# Shaping a nanobody against an RNA polymerase alpha C-terminal domain protein

The target is an RNA polymerase alpha subunit C-terminal domain-containing protein from the Sinorhizobium/Ensifer group of bacteria, and the sequence here may be just one domain of it. The site spans helices and loops, where charged, polar and hydrophobic side chains sit together.

Target sequence: MDTKLADLKLTPWLLDELNQLGYEVVGDMQHLPAEEMLRIPGMGGHCYRKIAKALEREPFPDVKKRVRR

Starting nanobody: EVQLVESGGGVVQPGGSLRLSCAASGSVSGILVMAWYRQAPGKQRELVALINIGGIIRSADSVKGRFTISRVNAKDTVYLQMNSLRPEDTALYYCYMAQFSGDRLEKYWGQGTLVTVSS

Every structure and binding effect described here is computed, not measured. Residues are numbered sequentially along each chain shown, without an antibody numbering scheme.

The nanobody starts out touching the target with all three of its binding loops, CDR1, CDR2 and CDR3. Each round makes one or two swaps in the reference, meaning the best nanobody so far.

## Round 1: What does D to Q at position 103 do?

The binder's D103, in CDR3, only grazes target R39. Predicted binding is about the same after the swap, so the starting design stays the reference.

Glutamine also just brushes R39, while binder Y96 gains a hydrogen bond to target Q20. The negative charge at 103 seems too peripheral to matter much.

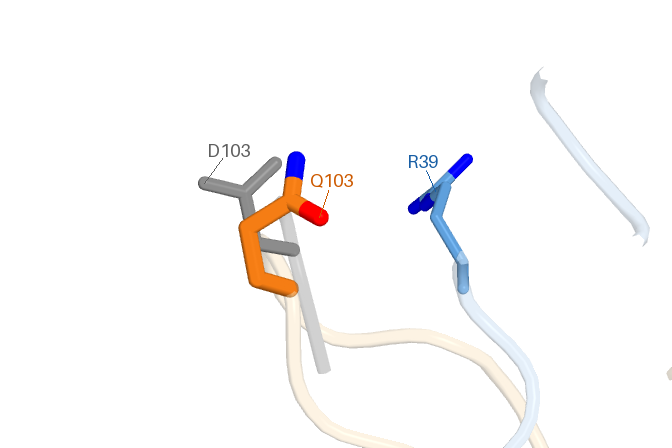
D to Q at position 103 beside target R39, with the old side chain gray, the new one orange and target residues blue. Dashes in these pictures mark polar contacts in a single prediction; the text counts only contacts that most of the models share.

## Round 2: How do F to R at position 100 and L to F at position 105 fare?

In CDR3, F100 rests against target R39 and L105 against target P41. With both replaced, predicted binding is weaker, and the pair is dropped.

F105 touches target E17, L21 and P41. R100 hydrogen-bonds to the backbone of R39 but brings two positive charges together. Elsewhere, binder G102 loses its backbone hydrogen bond to R39. Repulsion is a plausible cause, though neither swap is tested alone.

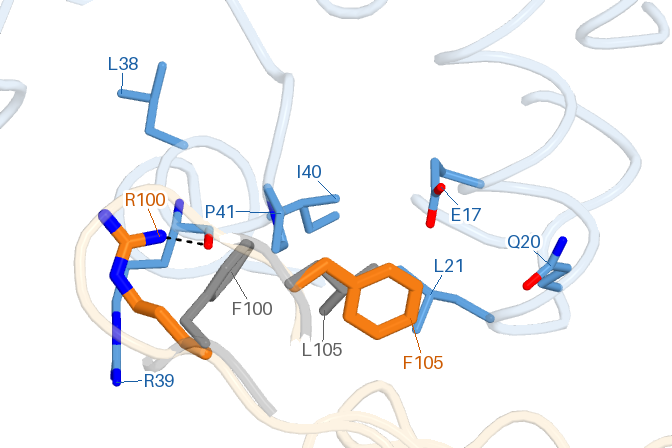
F to R at 100 and L to F at 105 near target E17, L21, R39 and P41, with the old binder laid onto the new pose.

## Round 3: What about R to S at position 58 with Y to R at position 96?

R58, in CDR2, lies against target E24 and forms salt bridges with both E24 and D28. Y96, in CDR3, leans on target Q20. Predicted binding is far weaker, and the reference stands.

The variant has no reliable bound arrangement to inspect. Removing a positive charge from beside two acids is probably costly, but losing the tyrosine may contribute too.

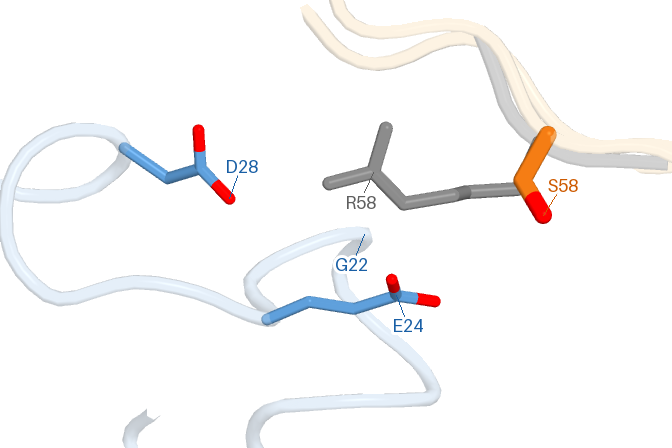
R to S at 58 near target G22, E24 and D28, with the variant laid onto the earlier pose.

## Round 4: What follows from G to R at position 30 and F to L at position 100?

G30, in CDR1, has no lasting contact with the target, while binder F100 sits against target R39. Predicted binding is stronger, and both swaps enter the reference.

R30 lies along target E36 and forms a salt bridge with it. L100 touches both E36 and R39 without adding a charge. Pairing the acid and fitting a smaller hydrophobic group beside it could both help, so the credit cannot be divided.

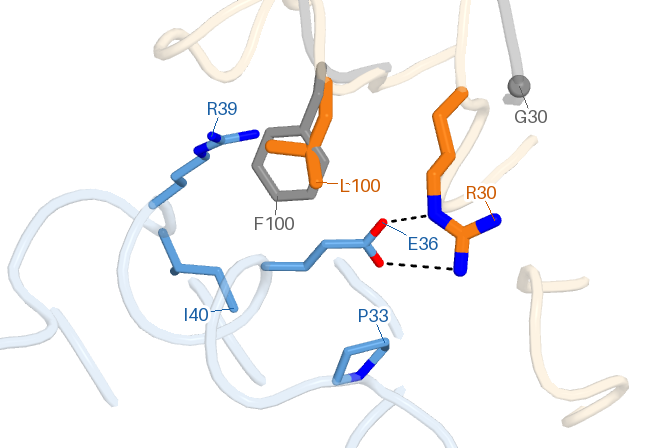
G to R at 30 and F to L at 100, with target P33, E36, R39 and I40.

## Round 5: What happens with L to F at position 32 and R to S at position 58?

The binder's L32, in CDR1, touches target L21, and its R58 pairs with target E24 and D28. This combination makes predicted binding far weaker and is discarded.

The nanobody sits differently, with F32 against the target's H31 and L32 and no steady partner for S58. Lost salt bridges, the bulkier ring or both may have displaced it.

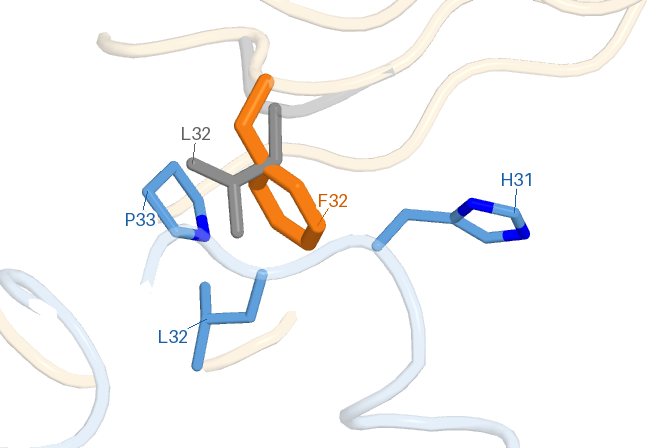
L to F at binder position 32 near target H31, L32 and P33, with the old binder laid onto the new pose.

## Round 6: What does R to N at position 58 do on its own?

Only the binder arginine that bridges target E24 and D28 changes here. Predicted binding is weaker, so R58 stays.

N58 hydrogen-bonds to the backbone of target G22, but the salt bridges vanish and binder Y96 no longer rests on target Q20. A short, neutral amide apparently cannot replace arginine's reach and charge.

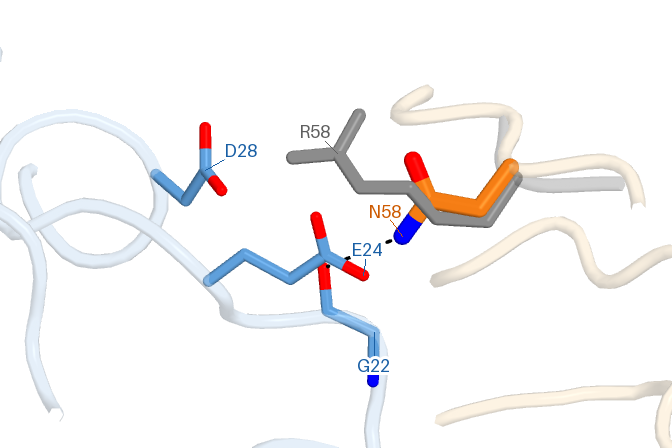
R to N at 58, with target G22, E24 and D28.

## Round 7: What if R to N at position 58 comes with K to Y at position 107?

While R58 holds target E24 and D28, K107 in CDR3 makes a salt bridge to target E17 and a hydrogen bond to target Q20. Predicted binding becomes far weaker, and neither swap is kept.

No dependable pose emerges. The drop exceeds that for N58 alone, suggesting that losing the charge at 107, or adding a ring there, does further harm.

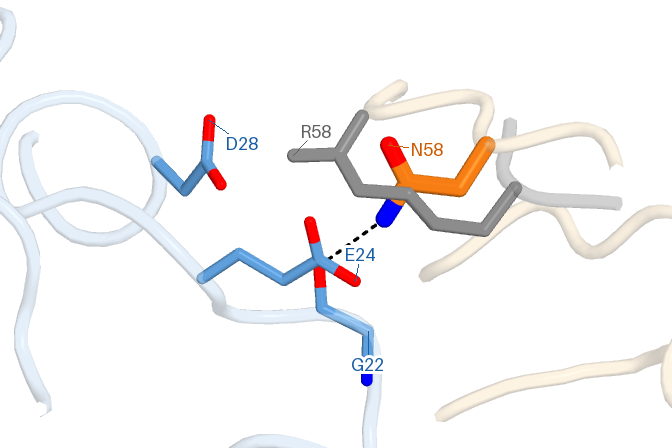
The R to N swap at 58 from this pair, near target G22, E24 and D28.

## Round 8: How does K to R at position 107 compare?

Binder K107 engages target E17 and Q20, and the swap preserves its positive charge. The result is weaker predicted binding, so lysine remains.

R107 keeps the E17 salt bridge but lacks the Q20 hydrogen bond. Binder Y96 also loses its packing against Q20, and binder G102 its bond to target R39. The broader tip of arginine may unsettle these surrounding contacts.

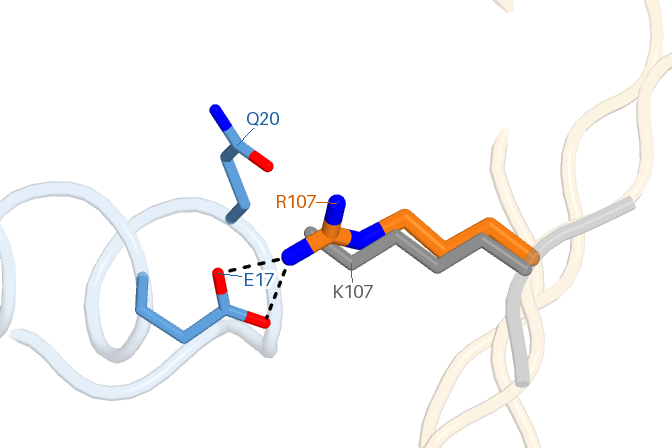
K to R at 107, with target E17 and Q20.

## Round 9: What comes of I to S at position 53?

I53, in CDR2, makes only glancing contact with target Y23. Predicted binding comes out stronger, and S53 joins the reference.

Serine hardly touches Y23 either, so its own contacts do not explain the gain. Binder R58 does add a hydrogen bond to the backbone of target G22, perhaps because a smaller residue lets the loop settle differently.

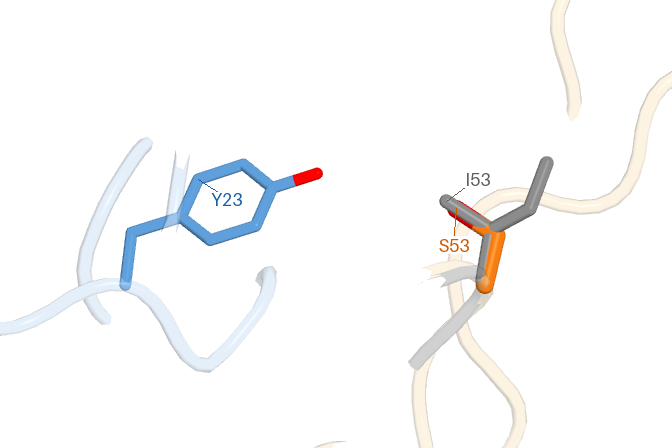
I to S at 53 beside target Y23.

## Round 10: And S to T at position 53?

Binder S53 skims target Y23, and threonine keeps its hydroxyl while adding a methyl group. Predicted binding is weaker, so serine is retained.

T53 lightly brushes the target's Y23 and L32, which explains little. Threonine and isoleucine both branch next to the backbone, a shape this position may tolerate poorly.

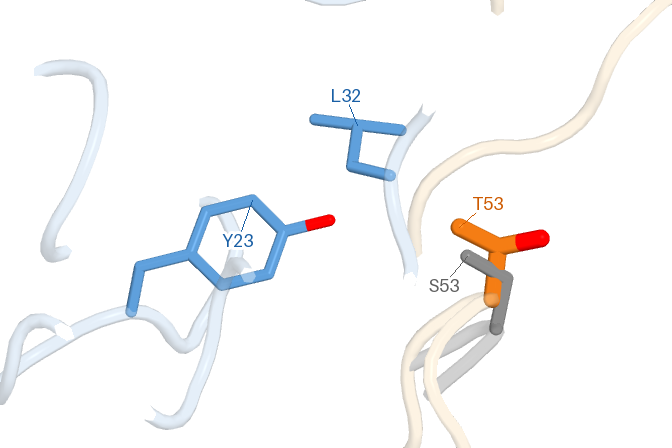
S to T at 53, with target Y23 and L32.

## Round 11: What do N to T at position 52 and A to Y at position 98 change?

N52, in CDR2, hydrogen-bonds to the backbone of target L21, which A98 in CDR3 only just reaches. Together the swaps leave predicted binding far weaker, and both are set aside.

The nanobody cannot be placed with confidence. Threonine may miss the backbone bond, or tyrosine may be too large for the space around L21.

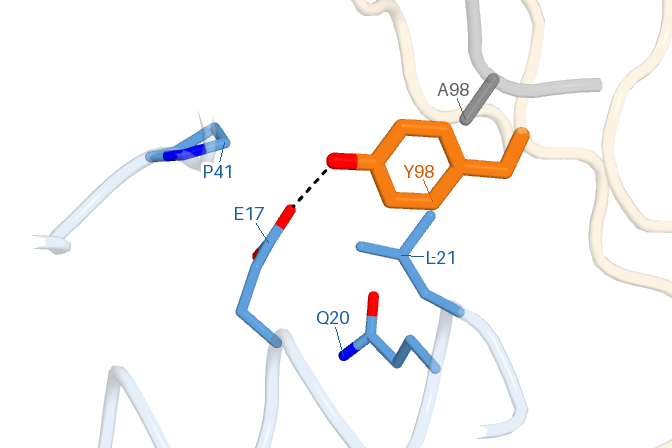
A to Y at 98 among target E17, Q20, L21 and P41.

## Round 12: How about R to W at position 30 and L to T at position 50?

Binder R30 pairs with target E36, and L50, in CDR2, lies against target G22. Predicted binding is far weaker with this pair, leaving the reference unchanged.

Again there is no trustworthy pose. One swap removes a charge and the other shrinks a hydrophobic side chain, and either could be responsible.

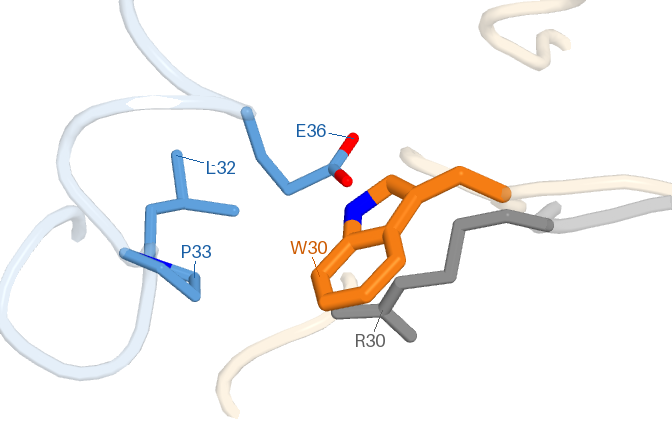
R to W at 30 near target L32, P33 and E36.

## Round 13: What is the effect of G to A at position 102?

G102, in CDR3, uses its backbone to hydrogen-bond with target R39. Predicted binding is essentially unchanged, and the reference keeps glycine.

Alanine makes the same bond. Since the contact runs through the backbone, an extra methyl group seems to make little difference.

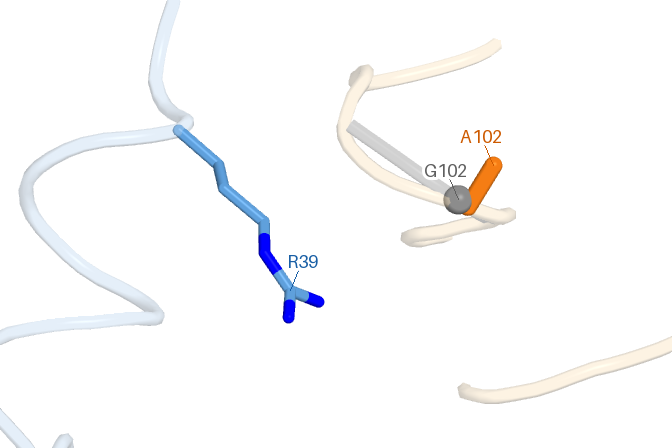
G to A at 102 beside target R39.

## Round 14: Where does R to M at position 58 lead?

Binder R58 now bonds to the backbone of target G22 as well as pairing with target E24 and D28. Methionine gives weaker predicted binding and is not adopted.

The nanobody takes another pose, with M58 against target F60. Methionine is long and flexible but uncharged, so length alone appears insufficient to hold the acidic patch.

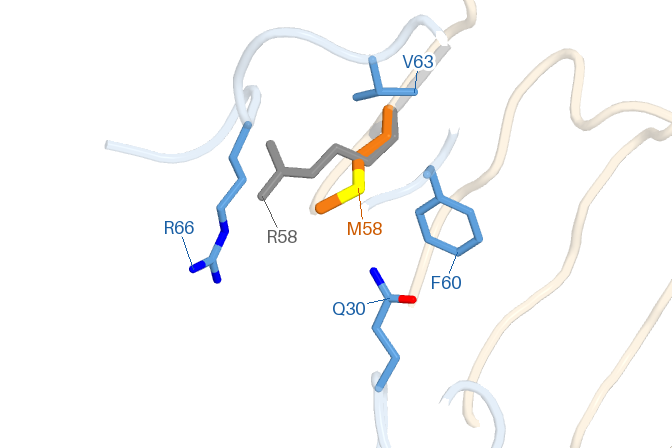
R to M at 58 near target Q30, F60, V63 and R66, with the old binder laid onto the new pose.

## Round 15: What results from R to D at position 30 and L to M at position 32?

In CDR1, R30 forms a salt bridge with target E36, and L32 touches target L21. Predicted binding turns out weaker, so neither swap carries forward.

D30 pairs with target R39 instead, M32 still touches L21, and binder L105 gains contact with target E17 and L21. The new salt bridge may be worth less than the old one, though methionine could also carry a cost.

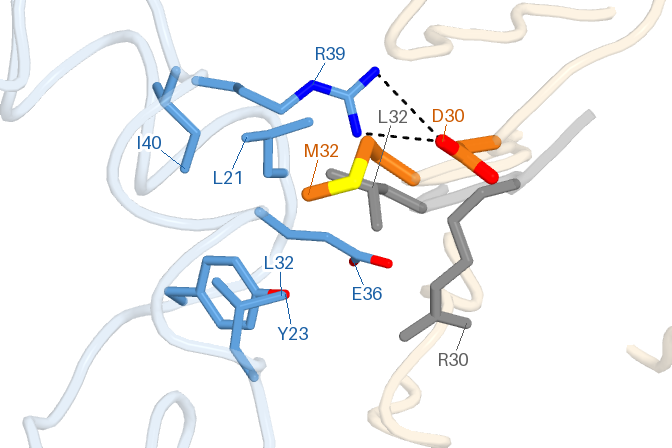
R to D at 30 and L to M at 32, with target residues including L21, E36 and R39.

## Round 16: How does L to Y at position 105 play out?

L105, in CDR3, rests on target P41. With tyrosine, predicted binding is stronger, and this variant becomes the reference.

Y105 spreads across target E17, L21, R39, I40 and P41, and hydrogen-bonds to E17. The ring probably covers the hydrophobic surface more fully, while its hydroxyl suits the neighboring acid. Phenylalanine also broadened this contact in round 2, where R100 may have masked a benefit.

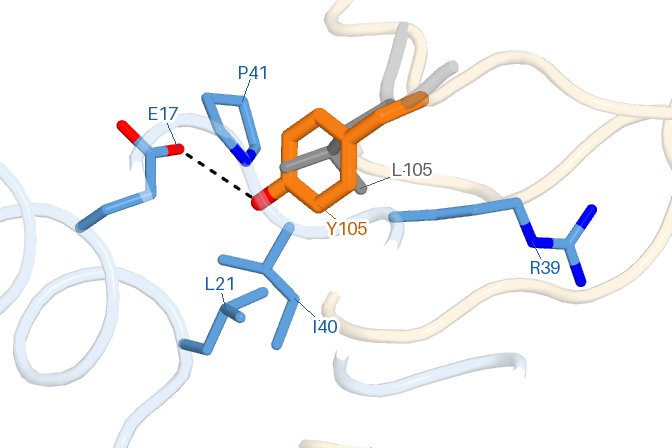
L to Y at 105 among target E17, L21, R39, I40 and P41.

## Round 17: What does K to R at position 107 do in this reference?

Binder K107 forms a salt bridge with target E17. After the swap, predicted binding is about the same, and lysine stays.

R107 preserves the bridge, though packing is lost between binder Y96 and target Q20, and between binder Y105 and target R39. Unlike in round 8, lysine has no Q20 hydrogen bond to give up, which may explain the milder result.

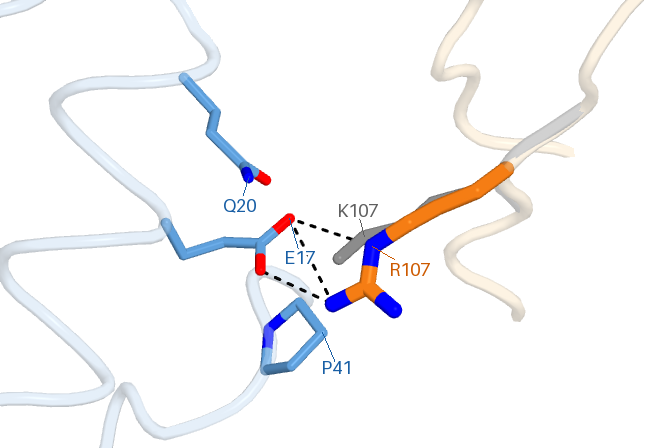
K to R at 107, with target E17, Q20 and P41.

## What this target wants from a binder

The best design is the one from round 16, with far stronger predicted binding than the start. It carries G to R at position 30, I to S at position 53, F to L at position 100 and L to Y at position 105.

Final nanobody: EVQLVESGGGVVQPGGSLRLSCAASGSVSRILVMAWYRQAPGKQRELVALINSGGIIRSADSVKGRFTISRVNAKDTVYLQMNSLRPEDTALYYCYMAQLSGDRYEKYWGQGTLVTVSS

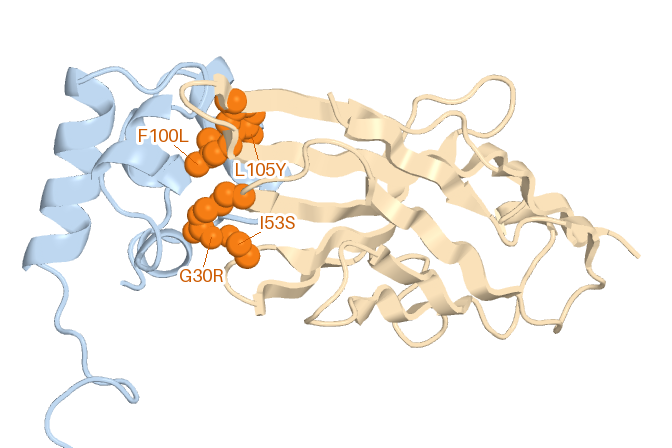
The final complex, with the target pale blue, the binder pale orange and side chains that differ from the start as orange spheres.

The predictions favor positive side chains facing the target's acids: binder R58 at E24 and D28, R30 at E36, and K107 at E17. The case is clearest at 58, where every replacement tried, alone or paired, weakens predicted binding. Arginine can stand in at 107, but only in one of the two backgrounds tried.

They also favor close packing around target L21, G22 and P41. Binder L32, V33 and L50 supply hydrophobic side chains, and Y105 adds a broad ring with a hydroxyl for target E17. Around them, binder I56 meets target D28, Y96 meets target Q20, and the uncharged L100 lies against target E36 and R39.

Small residues complete the modelled interface. Binder N52 bonds to the backbone of target L21, and either glycine or alanine at 102 offers a backbone bond to target R39. Position 53 does best with serine, which hydrogen-bonds to target H31 in the final model.

The predictions argue against neutral residues at 58 and against isoleucine or threonine at 53. Less certainly, since these swaps came in pairs, they discourage a positive charge at 100, losing the positive charge at 30 or 107, and bulky rings at binder positions 32 and 98.